# A minibinder against a ribonuclease P protein

The target is the protein component of ribonuclease P from Candidatus Uhrbacteria, part of the enzyme that trims the 5′ leader from precursor tRNA. The site spans helices, strands and loops, and mixes exposed hydrophobic side chains with lysines and arginines. The binder is a helical protein of 75 residues. Every structure and binding effect described here is a computer prediction, not a measurement.

Target sequence: MLTRPHRLTATKDIEKVWKRGHYFSTPVFGLKILRTGAPVSRFAVVAGLQVHKRAVKRNLAKRRIREALRKHIMSIAPGFDSVITARAPIVGKSYAEIEETLVWALHKVGLLI

Starting binder sequence: QDYSNYTKEEFEMFIEIMIDILLDNDEDELLKKLKKNKKSFKRFLKSIGFDNYSKKQIQEFYKKFLKFAKIYEEQ

The predicted pose of the binder on its target:
Amino acid sequence: MLTRPHRLTATKDIEKVWKRGHYFSTPVFGLKILRTGAPVSRFAVVAGLQVHKRAVKRNLAKRRIREALRKHIMSIAPGFDSVITARAPIVGKSYAEIEETLVWALHKVGLLI
Amino acid sequence: QDYSNYTKEEFEMFIEIMIDILLDNDEDELLKKLKKNKKSFKRFLKSIGFDNYSKKQIQEFYKKFLKFAKIYEEQ
């Protein structure tokens, strides 16, 4: 579970990231990133019906991404809002594979300190 | 403010995101209000930057919103 300052929750702020953010794709999720200049970086994690028709599966995917974010949060640069959108292939992946992909993606987009 | 119009596909994806976020954040009362009243839905869209759409477009968005909300709540 992400700590409260790192949660991106307001639909207006999420819409801005969705519309204006820079897109980076991985096999298991997409990442939309918007520079805000704020003192902390925030994340929203979503999983639509294209991931899986069963809510249990979609919720597991979201929890695993959030846990990986929480584990690495102290290594993430401030000043960004991000929306992470799960993709269907995530359902077949282990937690370790999801975590590795997330760390790799954060490094590639310049969000790791 | 610089909110350009979404394509149909972009809007559908954002509607799914919005519903997922509202359910995840225990915003059931807001979701119920939006489902109940098209005027509330239009006002909500305007409050988040969706303010350059015709009455016909808003009606189409509302129909899709109701469809997705039902699907996500039945899971």

Each design adds mutations to the reference, meaning the best binder so far, and is compared with it. Residues belong to the binder unless assigned to the target.

## The first helix and its neighbours

Design 1 is Ile17Val/Asn25Leu. Ile17 lies in the first helix against target Trp18 and Val46, and Asn25, further along, touches target Thr9. Following these mutations, predicted binding is reduced. No reliable pose emerges, so the new contacts are unknown. Valine may be too short to bridge the two hydrophobic residues, or leucine may suit the polar edge poorly.

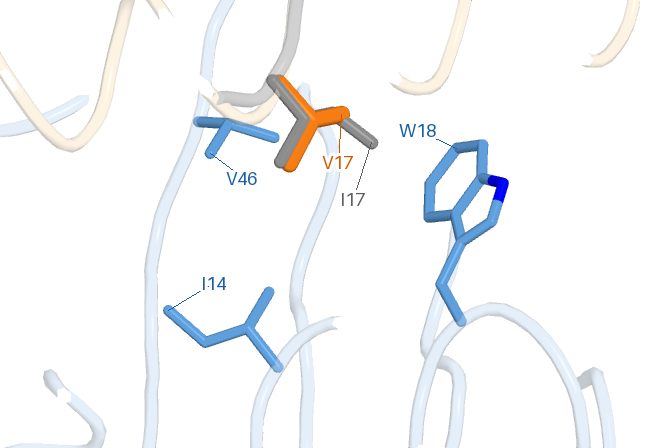
Ile17Val near target Ile14, Trp18 and Val46, with the old side chain gray, the new one orange and target residues blue. In every panel, a dashed line is a polar contact in that particular model; the discussion ignores those that don't recur across predictions.

Design 2 is Asp20Ser/Gln75Phe. Asp20, in the first helix, forms a salt bridge with target Lys62 and a hydrogen bond to the backbone of target Ala47; the terminal Gln75 rests on target Ala55. The prediction is a regression from the reference, and the binder's placement is uncertain. Serine lacks the charge and reach of aspartate, a plausible cause, though the phenylalanine may contribute.

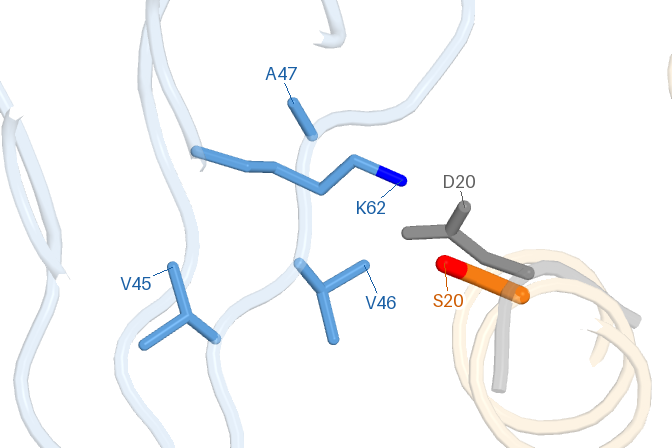
Asp20Ser beside target Val45, Val46, Ala47 and Lys62.

Design 3 is Ile21His/Phe44Leu. Ile21 sits against target Ile14 and Val46, while Phe44, in the third helix, covers target Thr11. Carrying this pair, the binder is impaired in predicted binding. His21 keeps Ile14 and hydrogen-bonds to the backbone of target Thr9, but leaves Val46, and Leu44 makes no lasting contact. The new polar bond apparently fails to repay the lost hydrophobic packing.

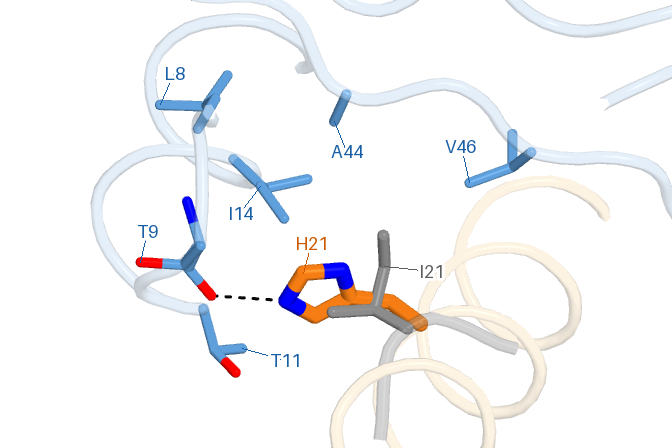
Ile21His among target Leu8, Thr9, Thr11, Ile14, Ala44 and Val46.

Design 4 is Ile21Val/Ile71Leu. It alters the same contact with target Ile14 and Val46, along with a fourth-helix residue that leans on target Leu49. Following these mutations, predicted binding is enhanced, and this becomes the reference. Val21 retains only Ile14, Leu71 stays on Leu49, and Tyr72 picks up target Gly48. The histidine design also lost Val46 and gained Gly48, so those shifts do not explain the benefit. Staying aliphatic while adjusting shape may help, at either position.

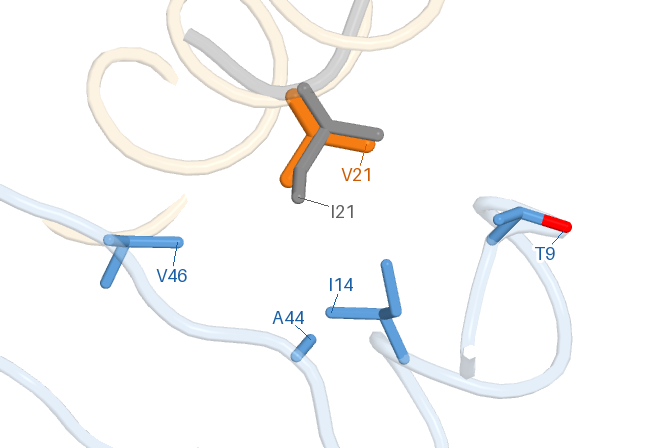
Ile21Val with target Thr9, Ile14, Ala44 and Val46.

Design 5 is Met18Leu/Asp20Tyr. In the new reference, Met18 touches target Thr11, and Asp20 contacts target Val46 as well as Ala47 and Lys62. The predicted result is a large regression, with no dependable pose. Tyrosine cannot form the salt bridge and may crowd the target backbone. Both small and large neutral replacements for Asp20 have now accompanied losses, suggesting that the acid matters, although neither comes alone.

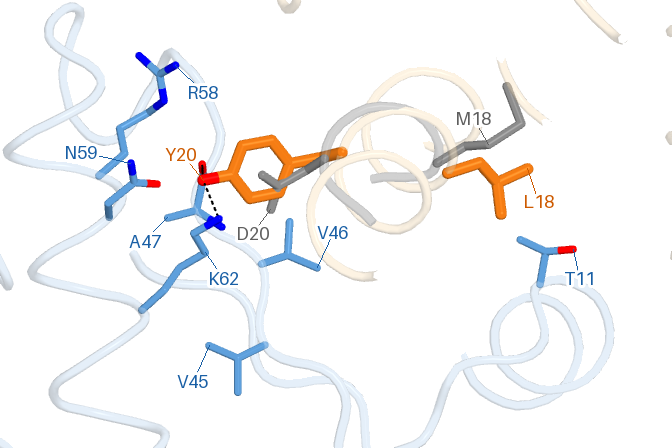
Asp20Tyr and Met18Leu with target Thr11, Val45, Val46, Ala47, Arg58, Asn59 and Lys62.

## The two ends of the binder

Design 6 is Phe11Ser/Gln59Ser/Tyr72Met. Phe11 in the first helix and Gln59 in the fourth have no regular contact with the target. Tyr72 lies against target Gly48 and Leu49 and hydrogen-bonds to the Leu49 backbone. Carrying all three mutations, the binder is greatly improved in predicted binding and becomes the reference.

Met72 keeps the Leu49 packing, and its backbone bonds to target Arg58. Gln75 reaches target Arg54, and the Gly49 backbone bonds to target Lys19, while Asp20 leaves Val46. A flexible methionine may let the end of the helix settle better than a rigid ring does. The serines remain off the interface but could act through the fold, so the credit cannot be assigned.

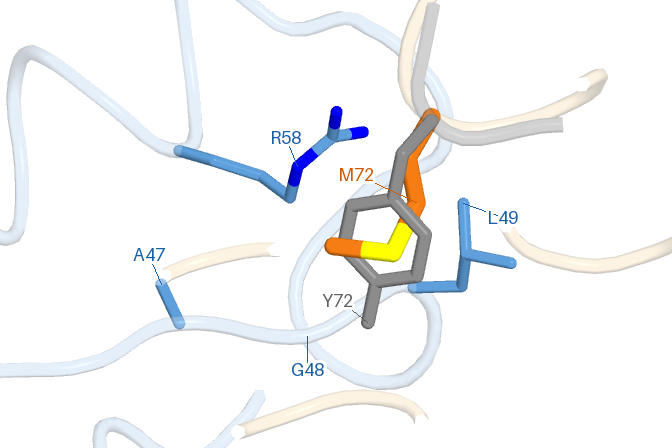
Tyr72Met beside target Ala47, Gly48, Leu49 and Arg58.

Design 7 is Glu10Gly/Gln57Glu. Glu10, early in the first helix, only grazes target Trp18, and Gln57 in the fourth helix is away from the target. Following these mutations, predicted binding is enhanced, and both are carried forward.

The Gly10 backbone now hydrogen-bonds to Trp18, and the N-terminal loop rearranges. Tyr3 moves from target Lys19 to Trp18, the backbones of Gln1 and Tyr3 bond to target Tyr23 and Lys32 respectively, and Tyr6 lets go of target Glu15 and Trp18. Removing a side chain probably allows a closer approach to the tryptophan. Glu57 makes no lasting contact, though its charge may suit this basic target.

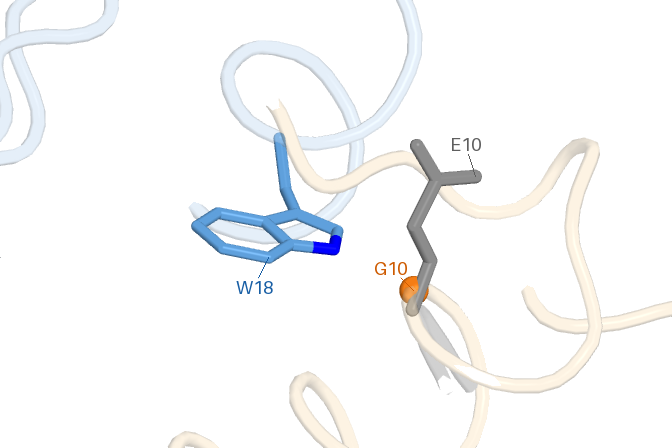
Glu10Gly next to target Trp18.

## The N-terminal loop and the flanking contacts

Design 8 is Ser4Val/Phe14Met/Glu16Asp. Ser4, in the loop, brushes target Trp18 and Lys32. In the first helix, Phe14 nests against target Ile14, Glu15 and Trp18, and Glu16 hydrogen-bonds to the backbone of target Leu49. The prediction falls far below the reference, and no trustworthy pose is found. Methionine gives up a broad aromatic face and aspartate may be too short to reach the backbone, so even conservative changes could be costly here. The valine's share is unknown.

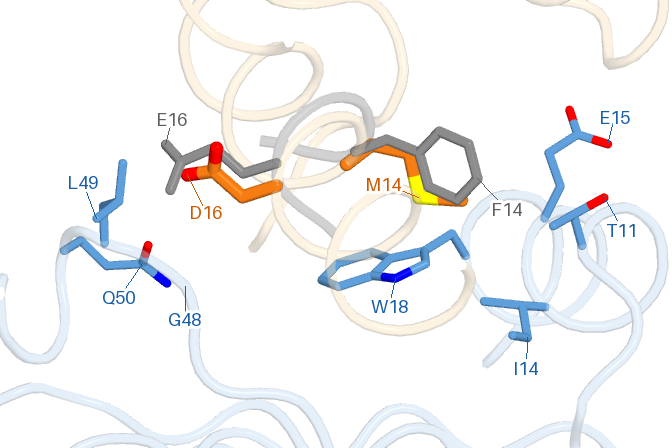
Phe14Met and Glu16Asp with target Thr11, Ile14, Glu15, Trp18, Gly48, Leu49 and Gln50.

Design 9 is Ser4Gly/Phe44Tyr, changing the lightly engaged loop serine and the ring on target Thr11. Carrying these, the binder is essentially unchanged in predicted binding, and the reference stands. Tyr44 hydrogen-bonds to Thr11, which Val21 and Leu22 also touch, and Tyr6 regains target Glu15. Gly4 makes no lasting contact, Gln1 loses target Tyr23, and Tyr3 loses Trp18. Gains and losses may cancel, or these exposed contacts may be worth little.

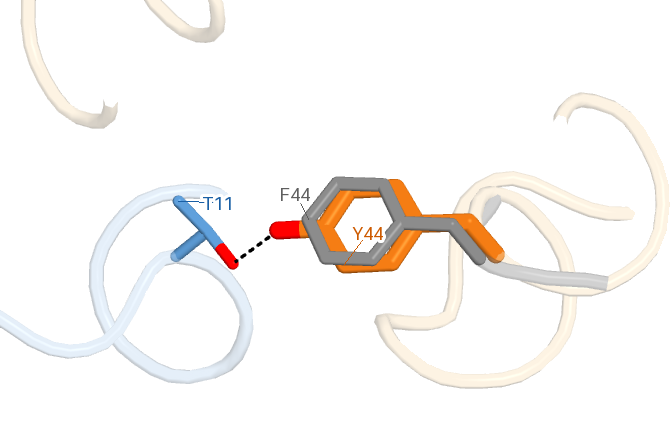
Phe44Tyr beside target Thr11.

Design 10 is Tyr6Leu/Phe68Val/Gln75Asn. Tyr6 rests on target Lys19, Phe68 in the fourth helix skims target Leu49, and Gln75 lies against target Lys53 and Arg54. Following these mutations, predicted binding is about the same, and none is kept. Leu6 touches target Trp18 and Lys19, Val68 meets Leu49, and Asn75 pairs backbone to backbone with target Ala55. Met72 gains packing on target Arg58, but Gln1 and Tyr3 lose their holds. The rim seems to accept several comparable arrangements.

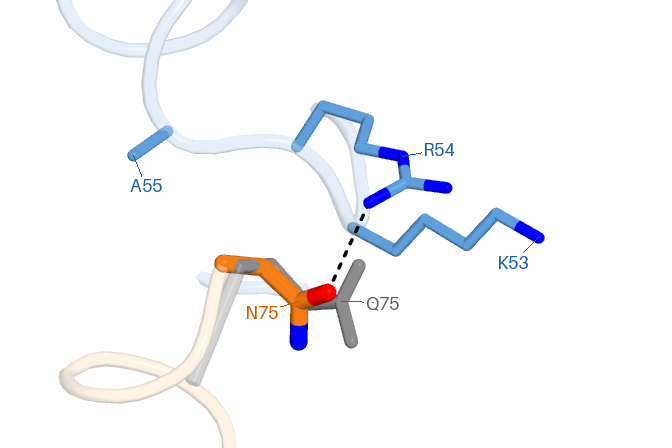
Gln75Asn with target Lys53, Arg54 and Ala55.

Design 11 is Ser4Gly/Gln75Asn, pairing the loop position near target Trp18 and Lys32 with the terminal one on Lys53 and Arg54. The prediction shows no real change from the reference, which stays. Gly4 grazes Lys32, Asn75 again bonds to the target Ala55 backbone, and Tyr3 loses its bond to Lys32. Each mutation has now appeared in two neutral designs, so both are probably tolerated.

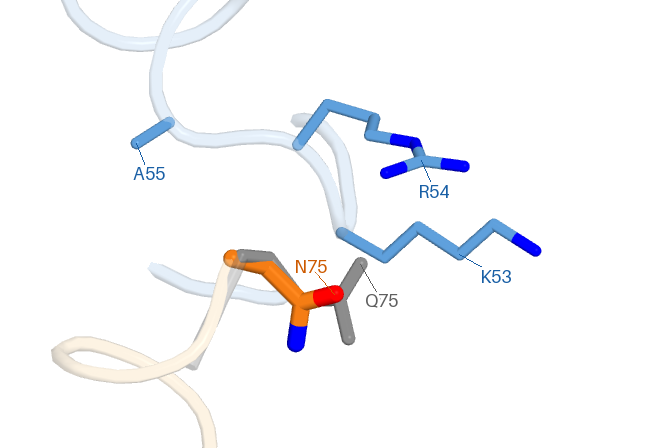
Gln75Asn near target Lys53, Arg54 and Ala55, here in the design with Ser4Gly.

## The hydrophobic centre and its borders

Design 12 is Ile17Met/Met18Ala/Met72Ile. Ile17 bridges target Trp18 and Val46, Met18 now only brushes target Thr11, and Met72 engages target Leu49 and Arg58. Carrying these mutations, the binder is severely impaired in predicted binding. The new residues keep the same partners, so their contacts do not explain the drop. Elsewhere, the Gly10 bond to Trp18 and the Tyr3 bond to target Lys32 disappear, hinting at a shifted fit. Alanine might also weaken the binder's own core.

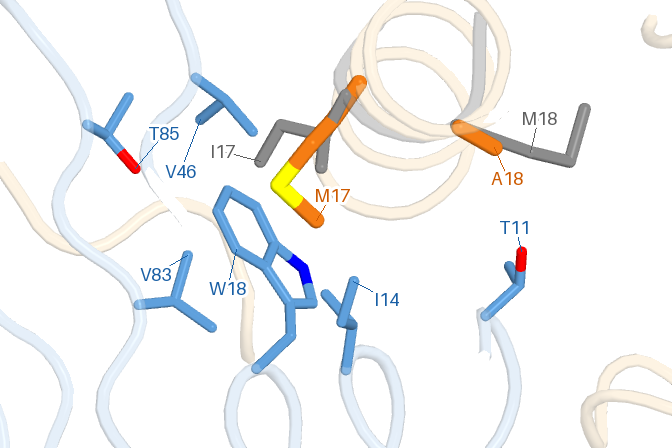
Ile17Met and Met18Ala with target Thr11, Ile14, Trp18, Val46, Val83 and Thr85.

Design 13 is Asp2Glu/Ile48Ala. Asp2 lies on target Tyr23 and forms a salt bridge with target Lys32; Ile48, in the third helix, covers target Thr11 and Lys12. Following these mutations, predicted binding is sharply reduced. Glu2 loses the salt bridge and only skims Tyr23, which Gln1 also releases. Ala48 merely grazes target Glu15. The acid's length and the isoleucine's bulk could both matter.

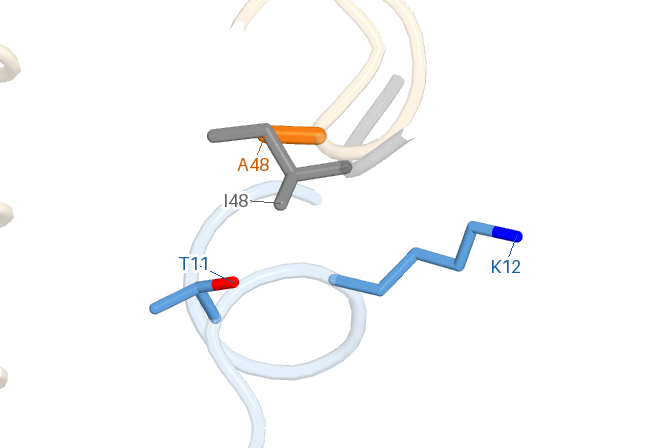
Ile48Ala beside target Thr11 and Lys12.

Design 14 is Gln1Met/Ile17Phe. Gln1 bonds through its backbone to target Tyr23, and Ile17 spans target Trp18 and Val46. The predicted result is a large regression. Met1 hardly meets Tyr23, and Phe17 leaves Trp18 to lie on Val46 and target Thr85. Gly10 and Met13 also lose Trp18, although Phe50 gains it. The ring is probably too bulky and disturbs the packing around the tryptophan.

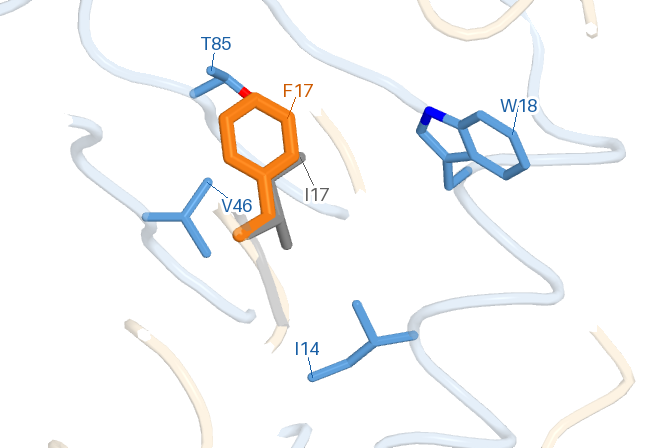
Ile17Phe among target Ile14, Trp18, Val46 and Thr85.

Design 15 is Tyr6Trp/Glu16Trp. Tyr6 touches target Lys19, and Glu16 bonds to the backbone of target Leu49. Carrying both tryptophans, the binder is much weaker in predicted binding. Trp16 spreads over target Val46, Ala47, Gly48, Gln50 and Thr85, but the hydrogen bond is gone. Trp6 only brushes target Trp18, and Gln1 and Tyr3 lose their backbone bonds. Broader contact seems a poor substitute for well-placed polar groups.

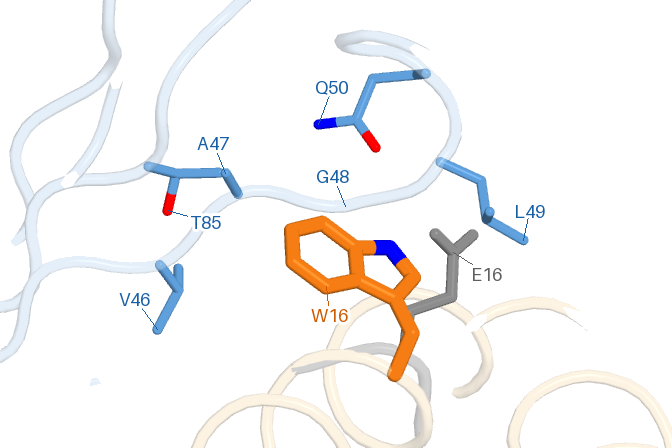
Glu16Trp with target Val46, Ala47, Gly48, Leu49, Gln50 and Thr85.

Design 16 is Phe14Leu/Ile48Tyr. Phe14 contacts target Ile14, Glu15 and Trp18, and Ile48 contacts target Thr11 and Lys12, all on one helix. Following these mutations, predicted binding is greatly reduced, and the pose is unresolved. Leucine, like methionine earlier, may fail to replace the aromatic face, while tyrosine may overfill a space that alanine underfills.

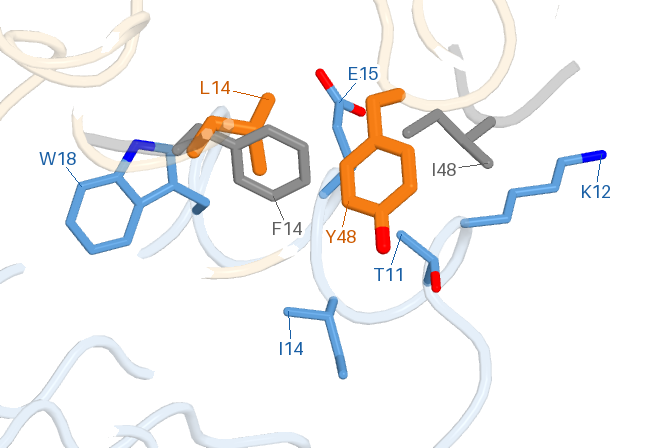
Ile48Tyr and Phe14Leu, laid onto the reference pose, with target Thr11, Lys12, Ile14, Glu15 and Trp18.

Design 17 is Ile17Met/Met72Ser, altering the contacts with target Trp18 and Val46 and with target Leu49 and Arg58. The prediction is a steep regression from the reference. Met17 keeps its partners and adds target Ile14. Ser72 retains the backbone bond to Arg58 but loses Leu49, and Gln1 and Tyr3 disengage. Lost hydrophobic cover may contribute, but design 12 keeps Leu49 and also fares badly, which casts suspicion on the shared Ile17Met.

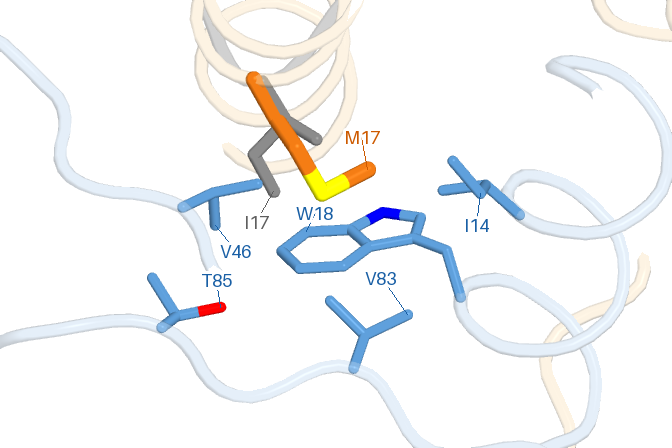
Ile17Met with target Ile14, Trp18, Val46, Val83 and Thr85.

## What the target asks of a binder

The best binder is design 7, which differs from the start by Glu10Gly/Phe11Ser/Ile21Val/Gln57Glu/Gln59Ser/Ile71Leu/Tyr72Met. It is predicted to bind far better than the start, and its interface is modelled with confidence.

Final binder sequence: QDYSNYTKEGSEMFIEIMIDVLLDNDEDELLKKLKKNKKSFKRFLKSIGFDNYSKKEISEFYKKFLKFAKLMEEQ

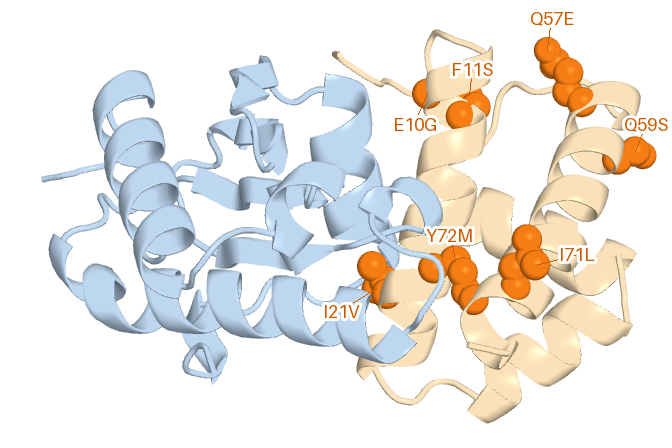
The whole final complex, with the target pale blue, the binder pale orange and side chains that differ from the start as orange spheres.

Because the mutations come in groups, each positional preference is an inference. The predictions favor a closely fitted hydrophobic centre on target Ile14, Trp18 and Val46: an aromatic ring at binder position 14, isoleucine at 17 and a small aliphatic residue at 21. Glycine at 10 appears to make room beside Trp18. On the flanks, they favor isoleucine at 48 over target Thr11 and Lys12, phenylalanine or tyrosine at 44, and leucine at 71 with methionine at 72 against target Leu49.

They also favor acids of the right length around that centre. Glu16 and Asp20 bond to the target backbone at Leu49 and Ala47, Asp20 pairs with target Lys62, and Asp2 with target Lys32. Asp24, never varied, pairs with target Lys62 and Arg66. Positions 4, 6, 68 and 75 seem to tolerate some smaller residues, without predicted gain.

The changes to avoid, on these predictions, are neutralizing or resizing the tested acidic anchors at 2, 16 and 20, replacing Phe14, Ile17 or Ile48, and adding large rings simply to cover more surface.